The target is ribosome-binding factor A from the Patescibacteria group.

Target sequence: MPRKIEQLNDQLREELANLIVKEINLENGLITVSYVDCSPDLKYAKIAVSVLPEKYAGTALKNLRRHASLFSNILRSRLKIRQIPKFNWTLDTTESKAAEIEEMIKQIKEEEGEGL

Starting minibinder sequence: DEEEEEEEEKEYEKLMRLVLKVFEKLPKLSKDEKREYIKILEKILRSIKSGGYSSERWSILIQMIEQLIKRARRKLQ

In silico complex, binder last:
């Protein structure tokens, strides 16, 4: 893998994660950027995100897509590159991590009061 | 080194559980409790960043902590 594309993937992941914190207000969920995968021609970037709890994934993706233009404008100015890839927001459904986190949430809820 | 990886994994699981507890409690916290949890979350965040952890799981944990801090601060206004 070319170091140039790998560096761009990492840079976009960090920048998009920061922009999500600053610009997205999802009241009942958390959005994290798992990875970015730019196409070799730099026209497209797959942005894999996780949403907790999973039931808010649709709302989260809608919100992210609504902000795509804003994010591209900020990143074009900030990174000073000629071409920002078009973002393809996708849901990261890596089941082992998601299942582990959802089980922790269930245990925490049981500890807090329902117990029985 | 396997011992370092085991210790890092145990620390990650401990911090993730704590962060998830804050996430579940946040709507029910008083303003004073929110202020206290923000301080705790900021301390955790500094610890993670100074530790040089760069893997995907730590990035995810950092992102969760930052969102919780922002959400808690908005609720204090």
């Amino acid at each position: 893998m070319p170091r140039k594309i790998e560096q761009l993937n990492d840079q976009l992941r960090e920048e998009l994660a920061n922009l999500i914190v600053k610009e997205i207000n999802l009241e009942n969920g958390l959005i994290t950027v798992s990875y970015v995968d730019c196409s070799p021609d730099l026209k497209y970037a797959k942005i894999a995100v996780s949403v907790l709890p999973e039931k808010y994934a649709g709302t989260a993706l809608k919100n992210l897509r609504r902000h795509a233009s804003l994010f591209s404008n900020i990143l074009r100015s900030r990174l000073k590159i000629r071409q920002i890839p078009k973002f393809n927001w996708t849901l990261d459904t890596t089941e082992s991590k998601a299942a582990e986190i959802e089980e922790m949430i269930k245990q925490i809820k049981e500890e807090e009061g329902e117990g029985l | 080194d396997e011992e370092e990886e085991e210790e890092e994994e145990k620390e990650y699981e401990k911090l993730m559980r704590l962060v998830l507890k804050v996430f579940e409690k946040l709507p029910k916290l008083s303003k004073d409790e929110k202020r206290e949890y923000i301080k705790i979350l900021e301390k955790i965040l500094r610890s993670i960043k100074s530790g040089g952890y760069s893997s995907e799981r730590w990035s995810i944990l950092i992102q969760m902590i930052e969102q919780l801090i922002k959400r808690a601060r908005r609720k204090l206004q």

The structures here are computed rather than measured, so read every effect on binding as a prediction.

Q: Trial 1 swaps the binder's S to K at position 54 and R to K at position 71. S54, in a loop, has no steady target contact, while R71, in helix 3, hydrogen bonds to the backbone of target L26, E27 and G29. Should I expect a boost in binding?

A: Yes, a boost is predicted, and this becomes the baseline, the best design so far. K71 keeps those bonds and also leans on target L30, while K54 makes no lasting contact. Lysine may fit this target loop more snugly, though neither swap is tested alone.

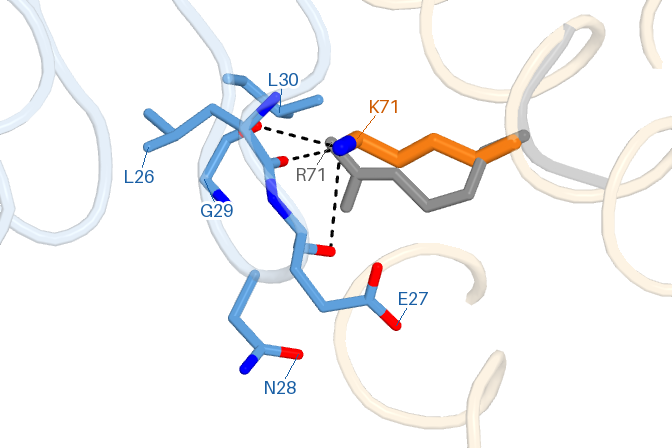
R to K at binder position 71 beside target L26 to L30, with the old side chain gray, the new one orange and target residues blue. These views use one predicted model apiece and draw its polar contacts as dashes; some don't hold up in repeat predictions, and the text doesn't count them.

Q: Trial 2 swaps R to K at position 17 and K to R at position 21, in binder helix 1. R17 hydrogen bonds to target Q107, and K21 rests on target I108. What is the predicted consequence for binding?

A: Essentially none, so the baseline stays. Both contacts survive, K17 adds target M104, and R21 forms a salt bridge with target E111. Trading one long, positive side chain for another probably changes little here.

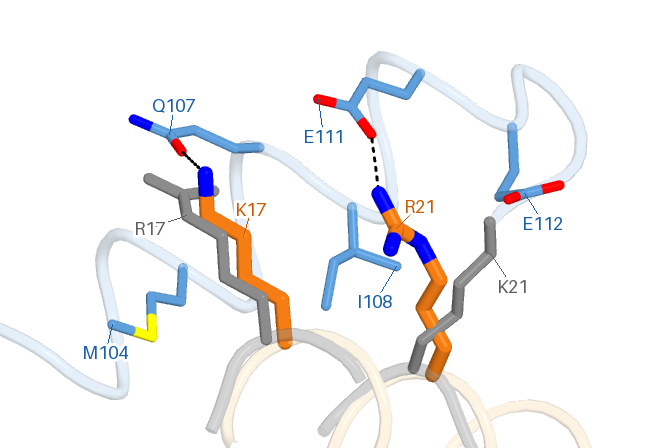
R to K at position 17 and K to R at position 21, near target M104, Q107, I108 and E111.

Q: Trial 3 swaps K to R at position 25 and Q to F at position 67. K25, in helix 1, lies against target E112. Q67, in helix 3, sits on target V21 and L30 and hydrogen bonds to the I31 backbone. Does this help or hurt?

A: It hurts predicted binding badly, and no reliable bound structure emerges. The baseline stays. Phenylalanine is the likelier cause, since it is bulkier than glutamine and cannot make that hydrogen bond.

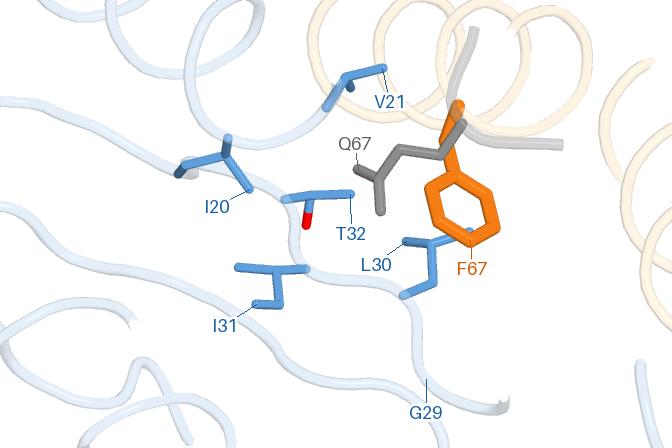
Q to F at position 67, near target V21, L30 and I31.

Q: Trial 4 swaps E to V at position 13, Q to N at position 63 and Q to H at position 67. E13, in helix 1, sits near the like-charged target E100. Q63, in helix 3, touches target A17, T32 and V33 and bonds to the V33 backbone, as Q67 does to I31. Should I expect tighter binding?

A: No, a steep decline is predicted, with the binder's placement uncertain. The swaps are dropped. Asparagine and histidine can both hydrogen bond, but may lack the reach or geometry to meet this target strand.

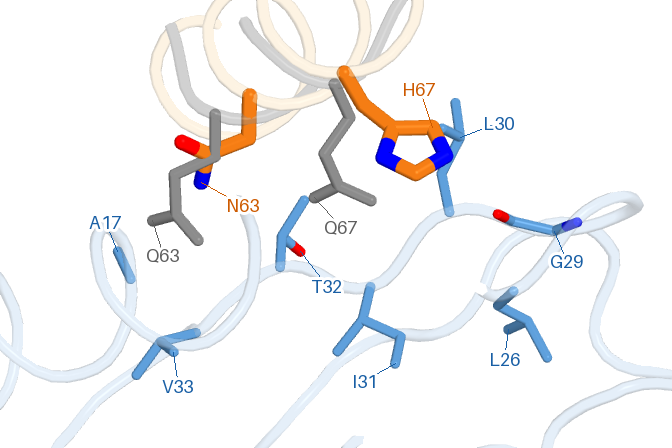
Q to N at position 63 and Q to H at position 67, along target L30 to V33.

Q: Trial 5 swaps E to W at position 13, R to G at position 17 and Q to Y at position 67. The old residues lie by target E100, Q107 and I31, respectively. How is binding expected to respond?

A: It is predicted to fall sharply, again without a trustworthy pose, so the baseline holds. Another ring replaces Q67, but glycine may also loosen helix 1, and the effects cannot be separated.

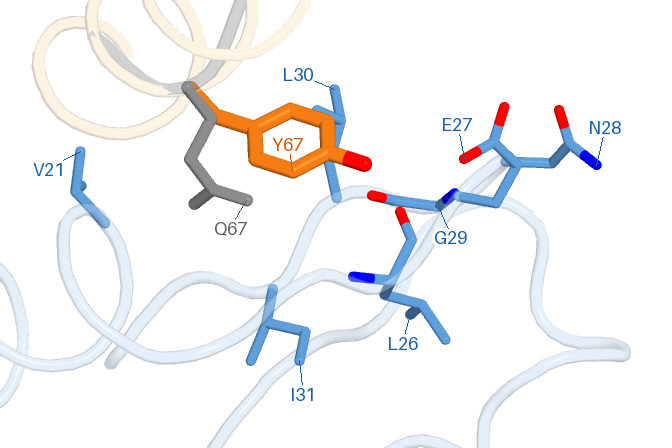
Q to Y at position 67, laid onto the earlier design's pose near target V21, L30 and I31.

Q: Trial 6 swaps E to K at position 13, R to K at position 17 and E to K at position 66. E13 neighbors target E100, R17 bonds to target Q107, and E66, in helix 3, touches target V21. Does this help or hurt?

A: It helps predicted binding, and all three swaps join the baseline. K13 lies on target M104, K17 meets target I108 and pairs with E111, and K66 keeps target V21 while bonding to N18. Removing repulsion from an acidic target helix is a plausible reason, though the credit is shared.

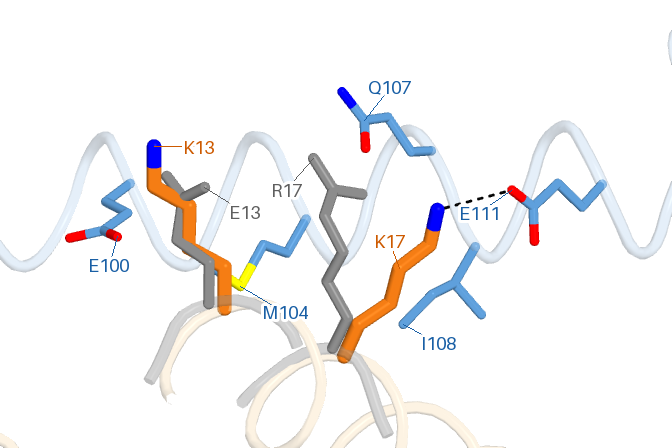
E to K at position 13 and R to K at position 17, facing target E100, M104, I108 and E111.

Q: Trial 7 swaps L to I at position 18 and E to L at position 24, in helix 1. L18 has no lasting target contact, and E24 only grazes target I105 and K109. Should I expect stronger binding?

A: Yes, a gain is predicted, and both swaps are kept. L24 settles against target I105 and I108, while I18 stays out of the interface. A hydrophobic side chain probably suits these isoleucines better than a charged one.

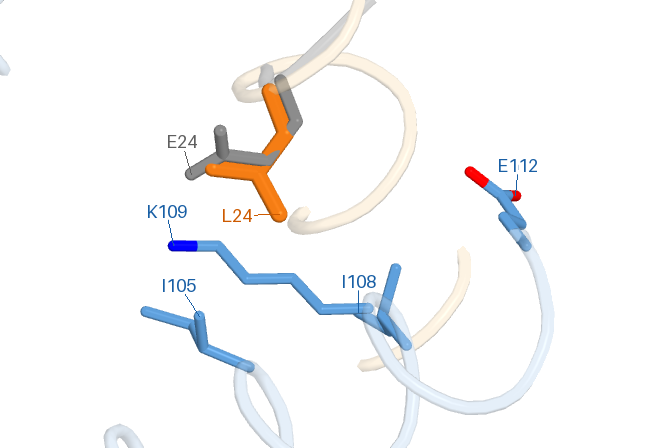
E to L at position 24, near target I105, I108 and K109.

Q: Trial 8 swaps K to R at position 21, K to L at position 25 and K to S at position 70. K21 touches target I108 and pairs with E111, and K25 pairs with target E112. K70, in helix 3, bonds to the backbone of target V21 and K22. What does this mean for predicted binding?

A: It is about unaltered, and the baseline stays. R21 adds target E112, L25 touches target L116, and S70 loses the backbone bonds. Either those bonds matter little or gains offset losses.

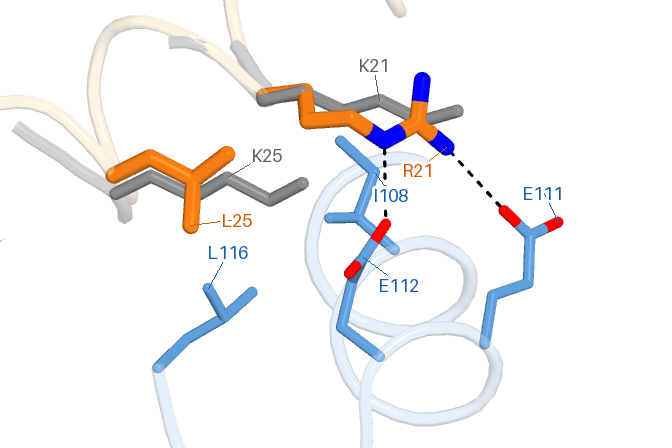
K to R at position 21 and K to L at position 25, near target E111, E112 and L116.

Q: Trial 9 swaps K to Y at position 13, E to Q at position 56 and Q to R at position 67. K13 touches target M104, and Q67 bonds to target I31. E56, in helix 3, touches target S34 and pairs with K97, near the like-charged D92. Does this help or hurt?

A: It hurts heavily in the prediction, and the swaps are discarded. Y13 bonds to target E100, and Q56 to target S34 and K97. R67 bonds to target V21, I24 and N25 but loses I31, while binder F23 slips off target N28 and G29. Arginine may be too long for this spot, although it is not tested alone.

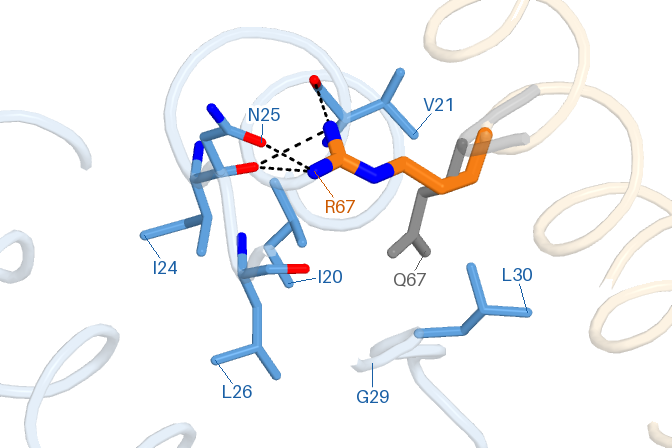
Q to R at position 67, near target V21, I24, N25 and L30.

Q: Trial 10 swaps F to V at position 23 and K to R at position 70. F23, in helix 1, nestles among target N28, G29, L30, L52 and P53, and K70 bonds to the backbone of target V21 and K22. Should I expect an improvement?

A: No, a decline is predicted, so the baseline stands. V23 only brushes target L30, and R70 touches target V21 without the bonds. Trial 8 tolerates losing those bonds, which suggests that valine is too small to replace the ring.

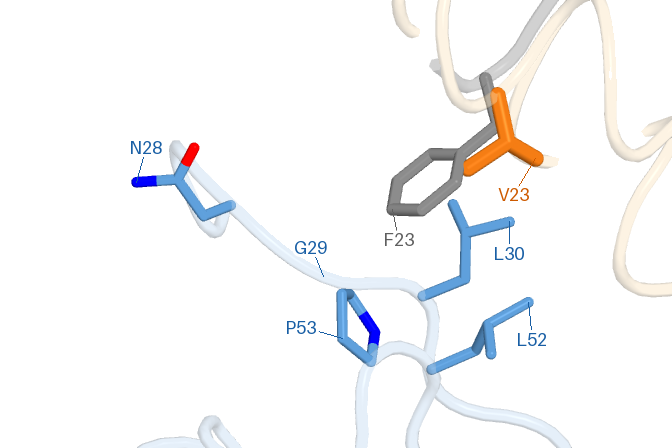
F to V at position 23, among target N28, G29, L30, L52 and P53.

Q: Trial 11 swaps L to P at position 20, R to W at position 57 and K to H at position 71. L20, in helix 1, lies on target I101 and M104. R57, in helix 3, pairs with target E100, and K71 grips the target loop at L26, E27 and G29. What is the expected effect on binding?

A: Predicted binding is greatly reduced, and nothing is kept. P20 still touches the target helix, W57 trades its salt bridge for contact with target K97, and H71 keeps its bond only to target G29. The lost polar contacts could contribute, as could proline's tendency to kink helices.

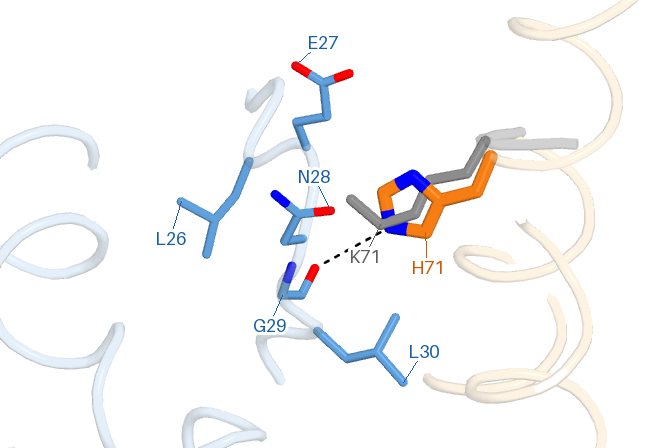
K to H at position 71, beside target L26 to L30.

Q: Trial 12 swaps E to A at position 56 and S to N at position 59, in helix 3. E56 touches target S34 and pairs with K97, and S59 hydrogen bonds to target R13. Does this help or hurt?

A: Neither, by prediction, and the baseline remains. A56 loses contact, while N59 keeps the bond. Losing the salt bridge may be balanced by relief from repulsion with target D92.

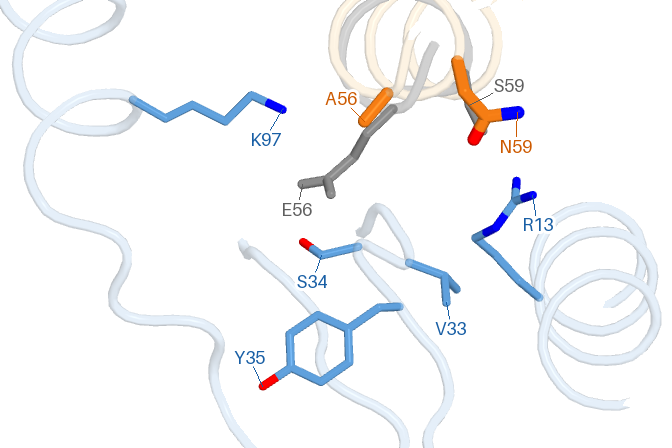
E to A at position 56 and S to N at position 59, near target R13, S34 and K97.

Q: Trial 13 swaps K to R at position 13 and K to A at position 70. K13 rests on target M104, and K70 bonds to target V21 and K22. Should I expect a boost?

A: No, little change is predicted, so the baseline stays. R13 on the binder keeps the charge and the contact with target M104, while A70 just skims target V21. Again, the K70 bonds look dispensable.

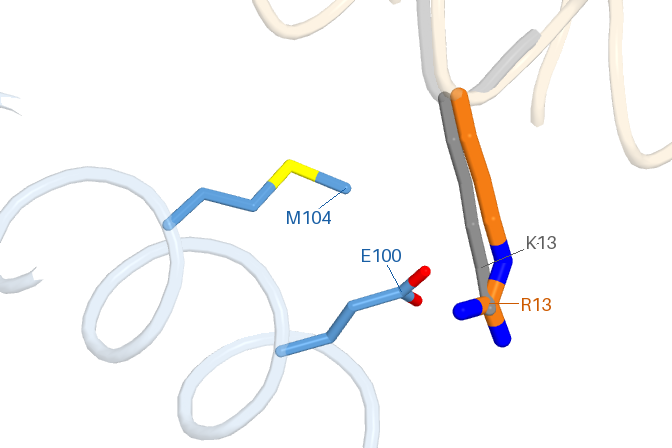
K to R at position 13, near target E100 and M104.

Q: Trial 14 swaps K to R at position 21 and I to M at position 60. K21 meets target I108 and E111, and I60, in helix 3, lies on target T32 and S34. How does predicted binding compare?

A: It is much the same, and neither swap is kept. R21 reproduces lysine's contacts, and M60 keeps target T32 while trading S34 for I101. Either hydrophobic side chain seems to fit.

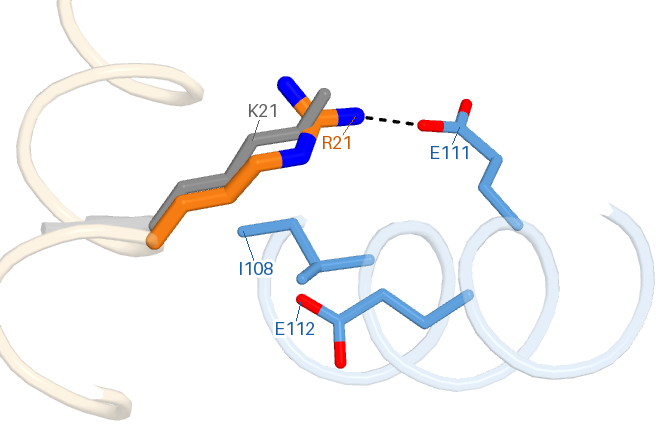
K to R at position 21, facing target I108, E111 and E112.

Q: Trial 15 swaps K to H at position 25 and K to W at position 28, in helix 1. K25 pairs with target E112, and K28 grazes target L116. Does this help or hurt?

A: It hurts predicted binding, so the baseline holds. H25 makes only a hydrogen bond to target E112, and W28 finds no steady partner. Losing positive charge near an acidic stretch may matter, though trial 8 tolerates leucine at position 25 when R21 covers target E112.

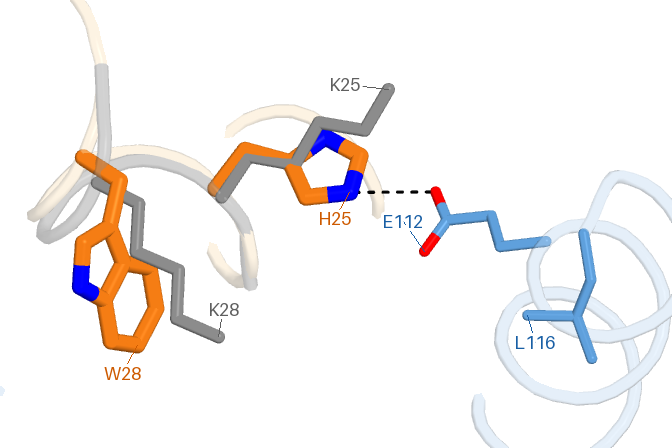
K to H at position 25 and K to W at position 28, near target E112 and L116.

Q: Trial 16 swaps M to Y at position 16 and S to Y at position 59. M16, in helix 1, lies on target I101 and M104, and S59 bonds to target R13. Should I expect better binding?

A: No, a large decline is predicted, and both swaps are dropped. Y16 keeps the same partners, while Y59 touches target R13 without bonding. Binder L20 and E56 shift their contacts, so the bulky rings may be crowding the interface.

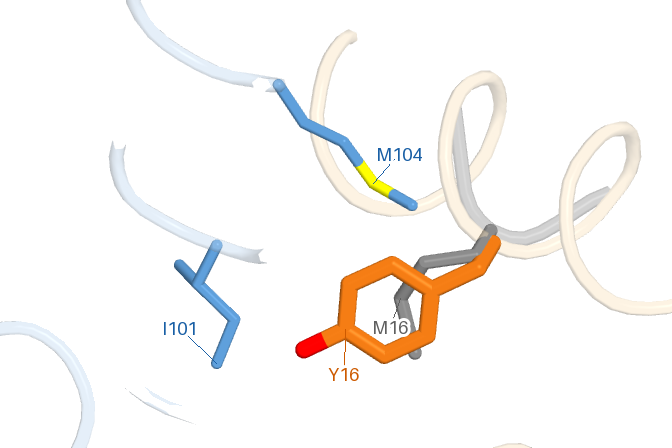
M to Y at position 16, against target I101 and M104.

Q: Trial 17 swaps K to R at position 21 and I to A at position 65. K21 meets target I108 and E111, while I65, in helix 3, has no steady target contact. What is the predicted consequence?

A: Binding is predicted to improve, and both swaps are kept. R21 adds a salt bridge to target E112, and A65 stays clear of the target. The contacts do not fully explain the gain, since the same bridge appears in trial 8 without an overall benefit.

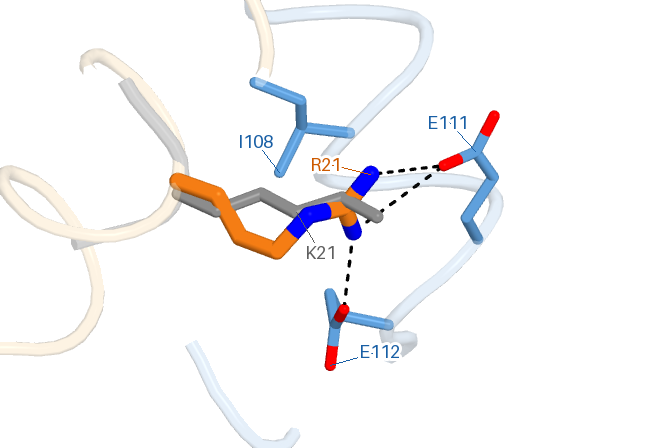
K to R at position 21, beside target I108, E111 and E112.

That variant is the best overall, with a confidently modelled interface and far better predicted binding than the start. It carries the swaps from trials 1, 6, 7 and 17.

Final sequence: DEEEEEEEEKEYKKLMKIVLRVFLKLPKLSKDEKREYIKILEKILRSIKSGGYKSERWSILIQMAKQLIKKARRKLQ

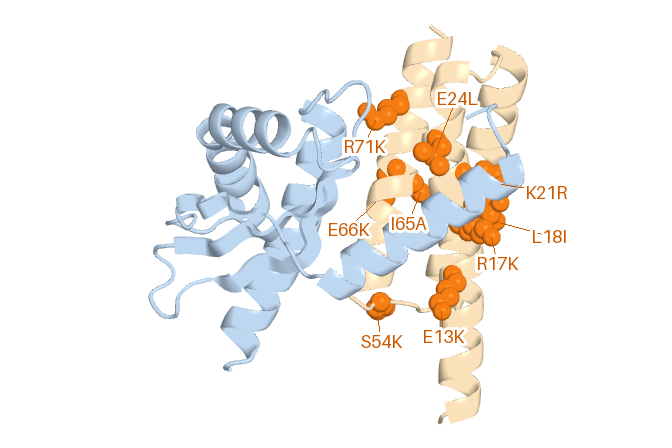
The final complex, with the target pale blue, the binder pale orange and side chains that differ from the start as orange spheres.

Along binder helix 1, the predictions favor hydrophobic M16, L20 and L24 against target I101, M104, I105 and I108. Around them, long positive side chains at positions 13, 17, 21 and 25 suit a target helix carrying E100, E111 and E112. The ring of F23 appears to be needed by target L30, L52 and P53.

Along binder helix 3, they favor bonds to the target backbone: Q63 to V33, Q67 to I31, and K71 to the loop from L26 to G29. Binder position 59 suits a small polar residue and position 60 a hydrophobic one, while positions 56 and 70 look forgiving.

Above all, the predictions argue against replacing Q67, since every variant that does so fares far worse. They also discourage acidic residues at binder positions 13 and 24, shrinking F23, proline or glycine within helix 1, and tyrosines at positions 16 and 59. Every trial combines swaps, so these position-by-position preferences remain inferences.